Target, dihydroorotate dehydrogenase from Bacillaceae (possibly a single domain): MSSLMIVGADRLGGILDKLSSVGFDDVYHVNGRKGKMVNMEIPEKVSCILVLTDYVNHNLSTVIKKRAKSQSIPIYFAKRSWCSIYTVLKGVSA

Starting nanobody, numbered sequentially along the chain: DVQLVESGGGLVQPGGSLRLSCAASGDLSNVLSMGWYRQAPGKQRELVATISSGGKKSYADSVKGRFTISRDNAKNTVYLQMNSLRPEDTAVYYCNALKEMTPIRYRHYWGQGTLVTVSS

The predicted pose of the binder on its target:
Amino acid sequence: MSSLMIVGADRLGGILDKLSSVGFDDVYHVNGRKGKMVNMEIPEKVSCILVLTDYVNHNLSTVIKKRAKSQSIPIYFAKRSWCSIYTVLKGVSA
Amino acid sequence: DVQLVESGGGLVQPGGSLRLSCAASGDLSNVLSMGWYRQAPGKQRELVATISSGGKKSYADSVKGRFTISRDNAKNTVYLQMNSLRPEDTAVYYCNALKEMTPIRYRHYWGQGTLVTVSS
């Protein structure tokens, strides 16, 4: 089971429904404006991270990037739109 | 936790109709939406239609006006009425439920799929 962590935006709306089409059935969503993720470890099952660049605090983005590198977790960046997300994530999940 | 069983697939001629059913059971608390996906050979699984817990419906552009999603809350069953079927609608159709597991974790549950073949 591949798990995706999405960082950013308050709500994902219909994006959650569509993520299964690129192979992510288990999704963690961290609000981009709150610092709670700064103190929380990335869950073990997370296989990649997506940051929604148009809805994320710069400090949180920096922390997530460092943690992804240290844990060797692939990290990707997209705008909050399905077109942008699909372009970035297609083919990432085996 | 959530079990989904699809039925209603089969072979149909172009222009025909089929009605798919998806019976849901298990712990249905916090299910945010249910819907239908399809996967044709060699293609990515695509979203076809969804219905939210509040009843809001959404459709892929390719099926708008031809397919209708509906729900029978008493039976915990979601339906996909497929009209004016075309050969390009041929696919395995999967029922899906999206459940909020925690405030920050969401999970999709899938049925095993039902084959729809549109061929003359």
């Amino acid at each position: 089971m591949s798990s995706l962590m999405i960082v950013g935006a308050d709500r994902l709306g219909g994006i959650l429904d569509k993520l299964s089409s690129v192979g992510f059935d288990d999704v963690y969503h961290v609000n981009g404006r709150k610092g709670k993720m700064v103190n929380m470890e990335i869950p073990e099952k997370v296989s990649c991270i997506l940051v929604l660049t148009d809805y994320v605090n710069h400090n949180l983005s920096t922390v997530i990037k460092k943690r992804a590198k240290s844990q060797s977790i692939p990290i990707y960046f997209a705008k909050r739109s399905w077109c942008s997300i699909y372009t970035v994530l297609k083919g990432v999940s085996a | 936790d959530v079990q989904l069983v699809e039925s209603g697939g089969g072979l149909v001629q172009p222009g025909g109709s089929l009605r798919l059913s998806c019976a849901a059971s298990g712990d249905l608390s916090n299910v945010l939406s249910m819907g239908w996906y399809r996967q044709a050979p060699g293609k990515q699984r695509e979203l076809v239609a969804t219905i939210s817990s509040g009843g809001k419906k959404s459709y892929a552009d390719s099926v708008k006006g031809r397919f209708t999603i509906s729900r029978d809350n008493a039976k915990n069953t979601v339906y996909l009425q497929m009209n004016s079927l075309r050969p390009e609608d041929t696919a395995v159709y999967y029922c899906n439920a999206l459940k909020e597991m925690t405030p920050i974790r969401y999970r999709h549950y899938w049925g095993q799929g039902t084959l729809v073949t549109v061929s003359s």

All structures and outcomes below were computed, and none was measured in an experiment.

## Round 1: Leu98 and Tyr106

The predicted outcome of Leu98→Ala with Tyr106→Gly was a large loss of binding. Both of these binder CDR3 residues had rested against the target's helical Leu16, and Tyr106 also touched target His29 and formed a backbone hydrogen bond with Val27. The variant could not be placed reliably, plausibly because too much hydrophobic surface had been removed.

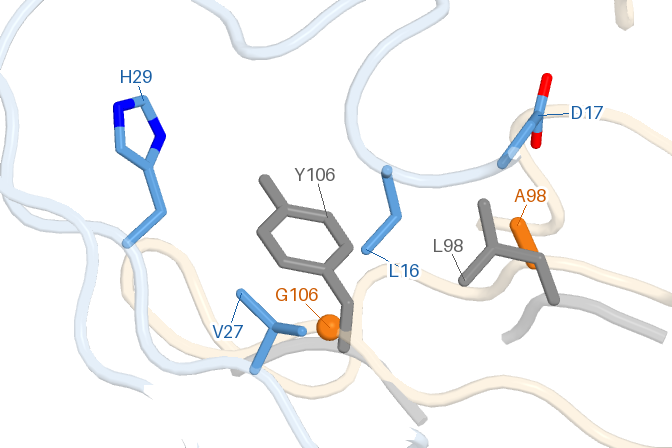
Leu98→Ala and Tyr106→Gly near Leu16, Asp17, Val27 and His29, with old side chains gray, new ones orange and target residues blue. In every panel, a dashed line is a polar contact in that particular model; a bond that most other predictions lack is treated as absent in the text.

## Round 2: Ser33 and Leu98

Ser33→Asp with Leu98→Pro made predicted binding weaker, and no dependable complex emerged. Ser33 in CDR1 had hydrogen-bonded to target Asp17, which an aspartate might repel. Proline might have distorted CDR3 where Leu98 met target Leu16. Either substitution could have been responsible.

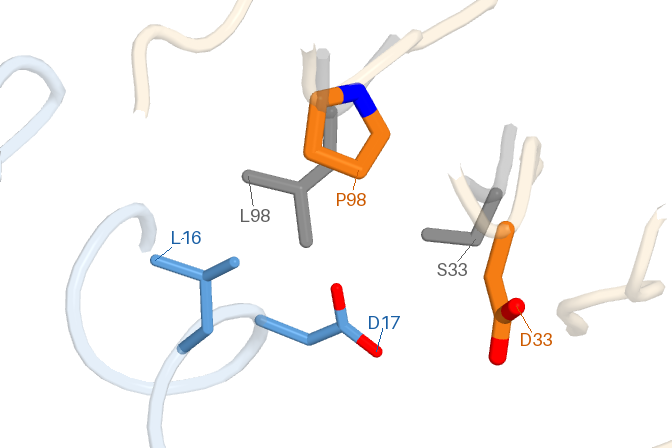
Ser33→Asp and Leu98→Pro beside target Leu16 and Asp17.

## Round 3: Ser58

The Ser58→Asn variant and the parent sequence, meaning the best design so far, bound about equally in the model. Neither side chain at this CDR2 position touched the target consistently. The starting design remained the parent.

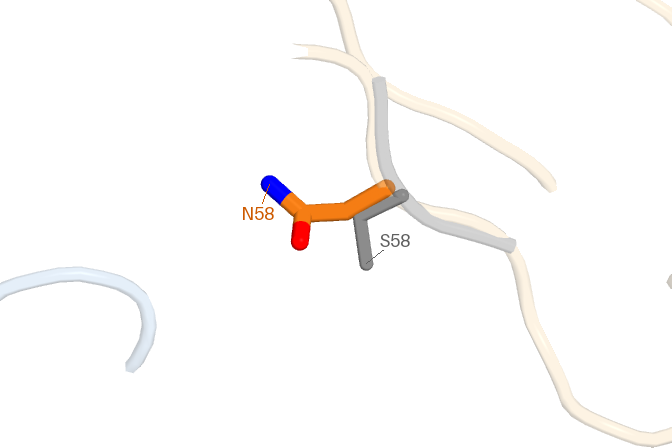
Ser58→Asn, with no target residue close enough to draw.

## Round 4: Arg107

The computed outcome for Arg107→Leu, relative to the parent sequence, was a gain. This CDR3 arginine had leaned on target Met1. Leucine lay against Asp26 at the start of the target's strand, while binder Ile104 picked up contact with Tyr28, suggesting that the loop sat more snugly along that strand. Leu107 was carried forward.

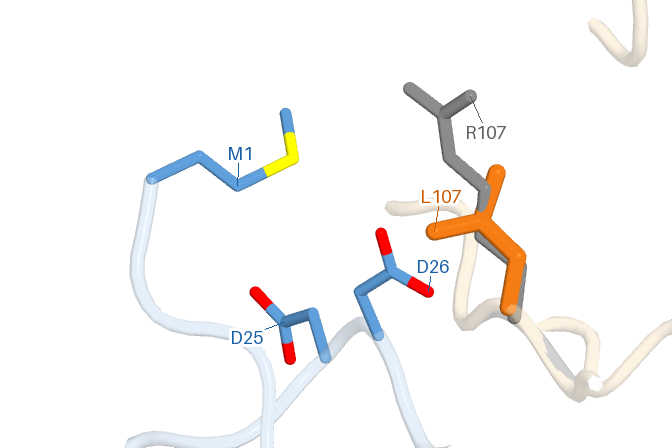
Arg107→Leu near target Met1, Asp25 and Asp26.

## Round 5: Tyr106

With Tyr106→Trp in the binder, predicted affinity fell sharply, and the model found no convincing arrangement. Tyrosine had fitted against target Leu16 and His29. The larger indole may have crowded that space and disturbed the backbone pairing with Val27.

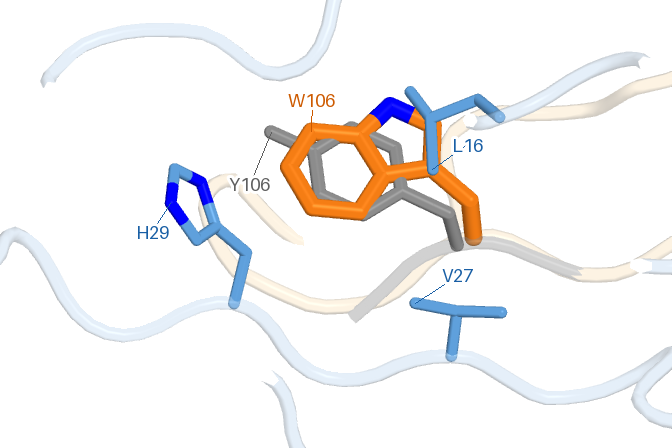
Tyr106→Trp among target Leu16, Val27 and His29.

## Round 6: Lys57

Lys57→Leu was expected to make binding neither stronger nor weaker. This CDR2 position had no lasting target contact with either residue, which probably explained why losing the charge mattered little. The substitution was not kept.

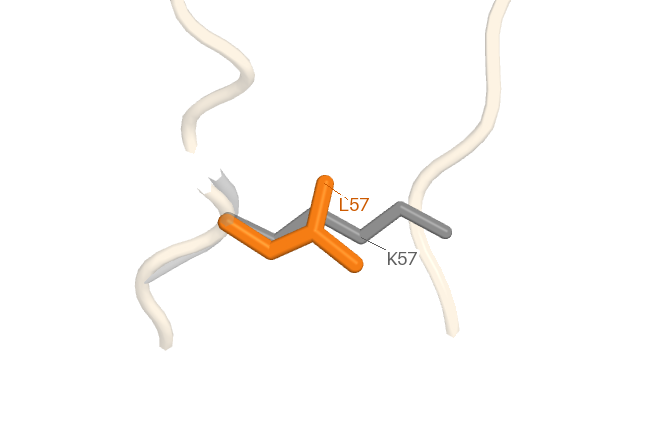
Lys57→Leu, too far from the target for any of its residues to appear.

## Round 7: Asn96, Leu98 and Ile104

The modelled result of Asn96→Ser, Leu98→His and Ile104→Val, all in CDR3, was a loss of binding. Ser96 gave up a faint contact with target Ser20. Val104 kept the backbone bond to target His29 but lost isoleucine's contacts with Tyr28 and Met40.

His98 still touched target Leu16 and added hydrogen bonds to its backbone, Asp17 and Ser20. However, binder His108 lost its own hold on Leu16 and Asp17, so the histidines may have competed. No single substitution could be blamed.

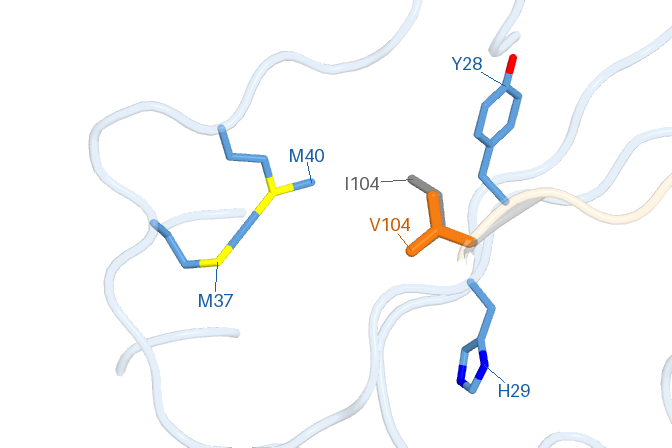
Ile104→Val near target Tyr28, His29, Met37 and Met40.

## Round 8: Tyr106

Tyr106→His weakened predicted binding. Histidine kept the contact with target Leu16 and the backbone bond to Val27, but no longer reached His29. That missing contact may have contributed, although it did not establish the cause.

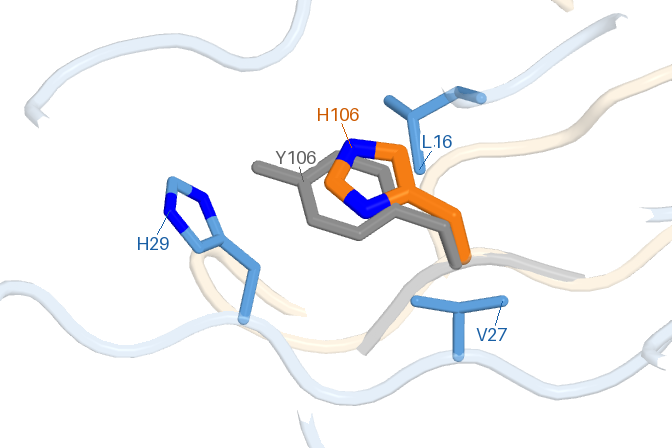
Tyr106→His beside target Leu16, Val27 and His29.

## Round 9: Ser58 and His108

The variant with Ser58→Asn and His108→Arg was predicted to bind more tightly than the parent sequence. Arg108 in CDR3 preserved histidine's hydrogen bonds to the backbones of target Leu16 and Asp25. It also turned simple contacts into a salt bridge with Asp17 and a hydrogen bond with Ser20.

Asn58 stayed clear of the target and had been neutral alone in round 3, so the long, positive arginine was the likely source of the gain. Both were carried forward.

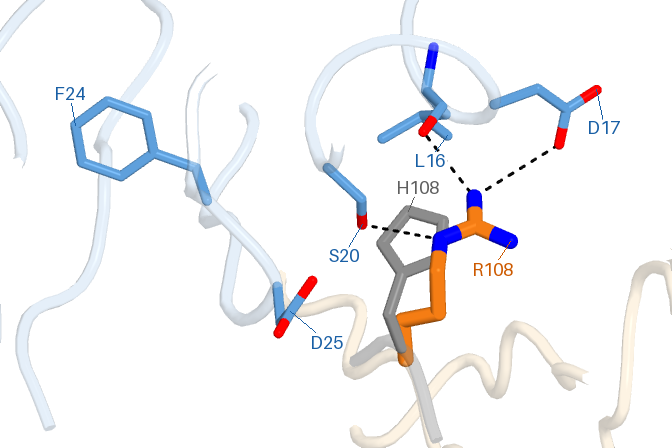
His108→Arg among target Leu16, Asp17, Ser20, Phe24 and Asp25.

## Round 10: Arg108

Against the new parent sequence, Arg108→Glu gave a large computed loss and no trustworthy binding geometry. Glutamate could not form arginine's salt bridge with target Asp17, and its negative charge was probably repelled by both Asp17 and Asp25.

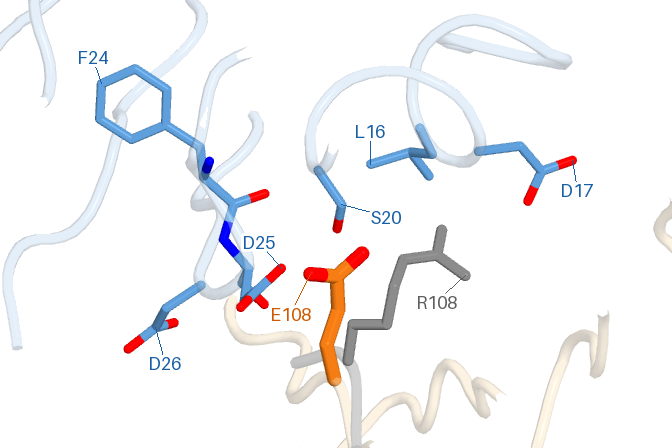
Arg108→Glu, laid onto the earlier design's pose, near target Leu16, Asp17, Ser20 and Asp25.

## Round 11: Tyr106

When Tyr106→Leu was introduced, predicted affinity held. In this parent, tyrosine's contacts were down to target Leu16 and the Val27 backbone, and leucine reproduced both, so a ring appeared unnecessary. Binder Arg108 lost its bond to the Leu16 backbone, while binder Arg45, Leu47 and Arg108 gained contacts along the target helix. Tyr106 was retained.

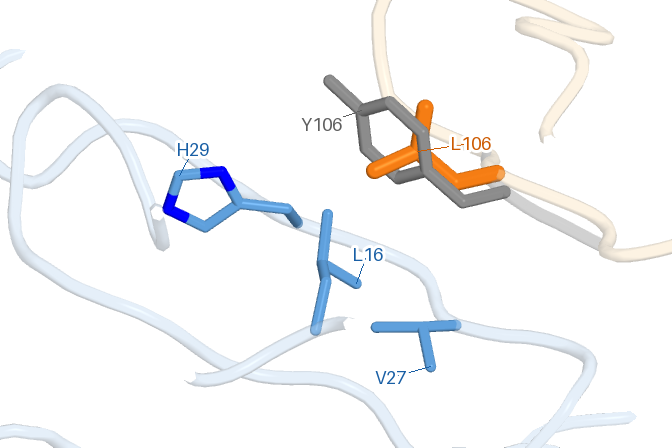
Tyr106→Leu near target Leu16, Val27 and His29.

## Round 12: Thr50 and Arg105

Thr50→Arg with Arg105→Thr was expected to make binding much weaker, and the variant had no well-defined position on the target. Thr50 in CDR2 had touched target Asp17, while Arg105 in CDR3 had formed a salt bridge with Asp26 and lain against Tyr28. Losing those interactions, crowding at position 50, or both could have explained the result.

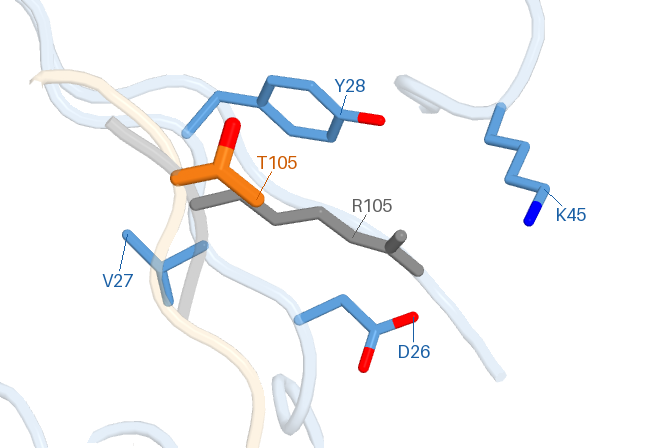
Arg105→Thr near target Asp26, Val27, Tyr28 and Lys45.

## Round 13: Thr50

The predicted outcome of Thr50→His was a gain in binding. Histidine only grazed target Asp17, so its direct contact did not explain this. Elsewhere, framework Arg45 gained a salt bridge with target Asp25 and a backbone hydrogen bond involving Ser21, hinting at a small repositioning of the binder.

Binder Arg108 gained packing against target Ser20 but lost its bond to the Leu16 backbone, and binder Trp110 lost contact with Ser20. His50 was carried forward.

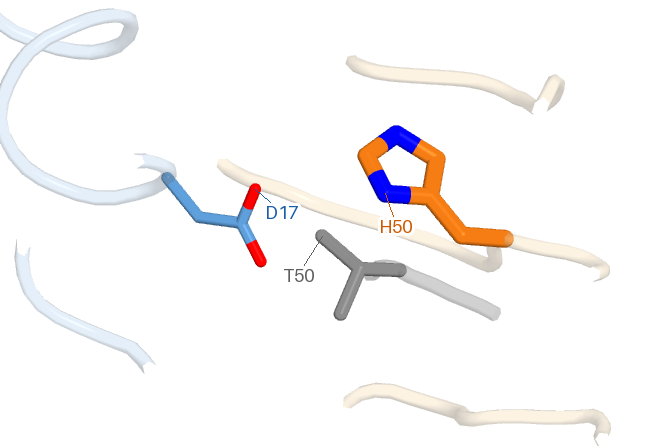
Thr50→His beside target Asp17.

## Round 14: His50, Arg105 and Leu107

His50→Asn, Arg105→Phe and Leu107→Ser together made modelled binding far weaker. Asn50 hydrogen-bonded to target Asp17, Ser107 did so to Asp26, and Phe105 lay along Asp26, Val27 and Tyr28. However, the salt bridge and leucine packing at Asp26 disappeared, as did binder Arg108's bond to target Ser20. The new contacts apparently did not compensate, though the substitutions could not be judged separately.

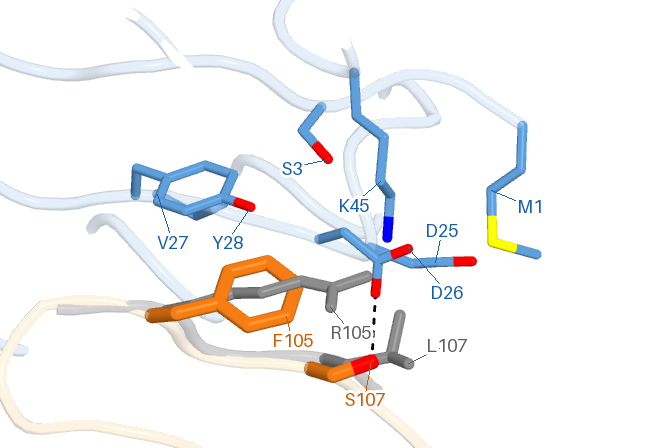
Arg105→Phe and Leu107→Ser near target Asp25, Asp26, Val27, Tyr28 and Lys45.

## Round 15: Ile104

The Ile104→Phe variant and the parent sequence were predicted to bind about the same. Phenylalanine lost the contact with target Tyr28 but kept the backbone bond to His29, suggesting that the main chain mattered more here. Ile104 stayed.

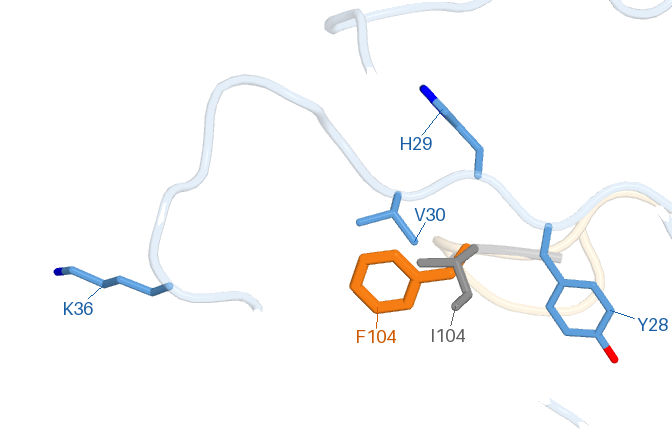
Ile104→Phe near target Tyr28, His29, Val30 and Lys36.

## Round 16: Arg105, Tyr106 and Arg108

For Arg105→Lys, Tyr106→Lys and Arg108→Tyr, the computed outcome was a large loss, with no reliable complex. The original residues had engaged target Asp26, Leu16 and Asp17, respectively. Lys105 preserved the charge, whereas Tyr108 could not form a salt bridge to Asp17. That made position 108 a plausible contributor, although it was not isolated.

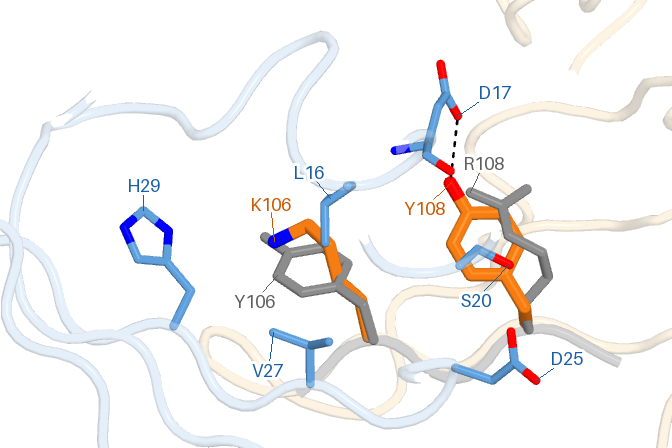
Tyr106→Lys and Arg108→Tyr near target Leu16, Asp17, Ser20, Asp25, Val27 and His29.

## Round 17: Lys57, Glu100 and Met101

With Lys57→Leu in CDR2 and Glu100→Arg and Met101→Ile in CDR3, predicted affinity rose. None of these positions contacted the target steadily before or after, so the effect was presumably indirect, perhaps through loop shape or overall charge.

Binder Ser33 regained its hydrogen bond to target Asp17, and framework Tyr37 bonded to the backbones of Lys18 and Ser20. Binder Arg45 lost its bond to target Ser21, and Arg108 its packing on Ser20. Lys57→Leu alone had been neutral in an earlier parent, but the CDR3 substitutions were never separated. All three were carried forward.

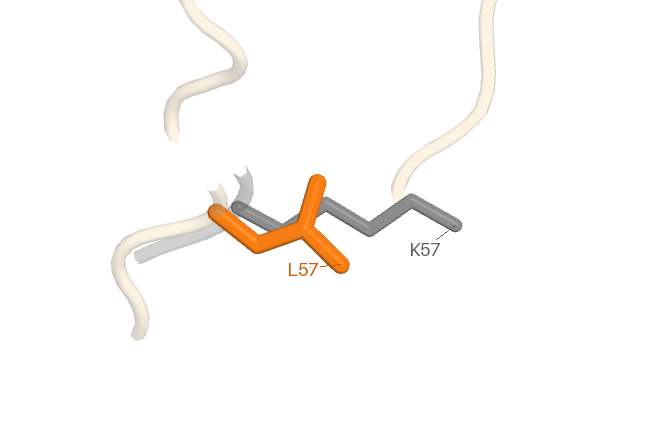
Lys57→Leu, with the old binder laid onto the new pose and no target residue near enough to draw.

## Round 18: Tyr106

Tyr106→Lys was expected to leave binding essentially unchanged. Lysine lost the contact with target Leu16 but maintained the backbone bond to Val27. The newly gained bonds from binder Ser33 and Tyr37 disappeared, while framework Gln44 reached target Ser21 and Val22 and Arg45 bonded to Ser21 again, possibly compensating. Tyr106 was retained.

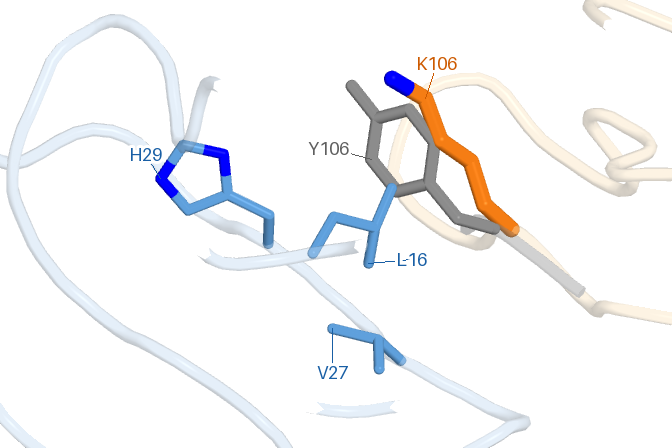
Tyr106→Lys near target Leu16, Val27 and His29.

## Final design

The best design came from round 17. It carried Thr50→His, Lys57→Leu, Ser58→Asn, Glu100→Arg, Met101→Ile, Arg107→Leu and His108→Arg, and was predicted to bind far better than the start, with a confidently modelled interface.

Final sequence: DVQLVESGGGLVQPGGSLRLSCAASGDLSNVLSMGWYRQAPGKQRELVAHISSGGKLNYADSVKGRFTISRDNAKNTVYLQMNSLRPEDTAVYYCNALKRITPIRYLRYWGQGTLVTVSS

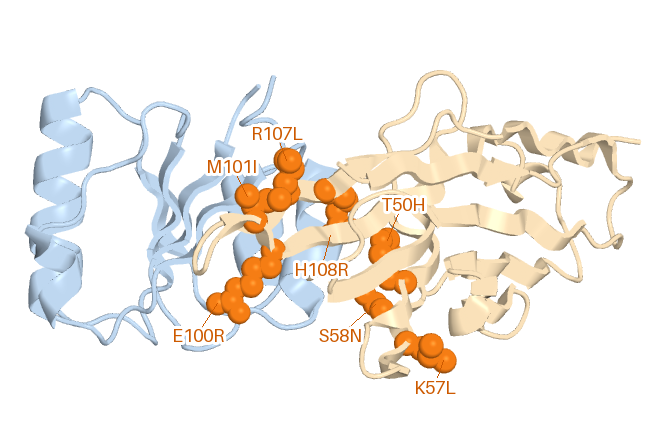
The final complex, with the target pale blue, the binder pale orange and side chains that differ from the start as orange spheres.

## What the predictions favored

The predictions favored a CDR3 that paired through its backbone at 104, 106 and 108 with target His29, Val27 and Asp25. Arginine suited binder position 108, facing target Asp17, while leucine suited 107 beside Asp26. Arg105 bridged to Asp26 despite the nearby target Lys45, and Leu98 covered target Leu16. Both seemed worth keeping, although neither was replaced alone.

Binder position 106 accepted tyrosine, leucine or lysine once Arg108 was present, whereas histidine and especially tryptophan fared worse in an earlier parent. Position 104 accepted isoleucine or phenylalanine, and histidine was preferred over threonine at 50. Binder Ser33, Tyr37, Leu47 and Trp110 completed the contact with the target helix.

The predictions argued against negative charge facing target Asp17, excess bulk at binder position 106, and trading salt bridges or hydrophobic packing for extra hydrogen bonds.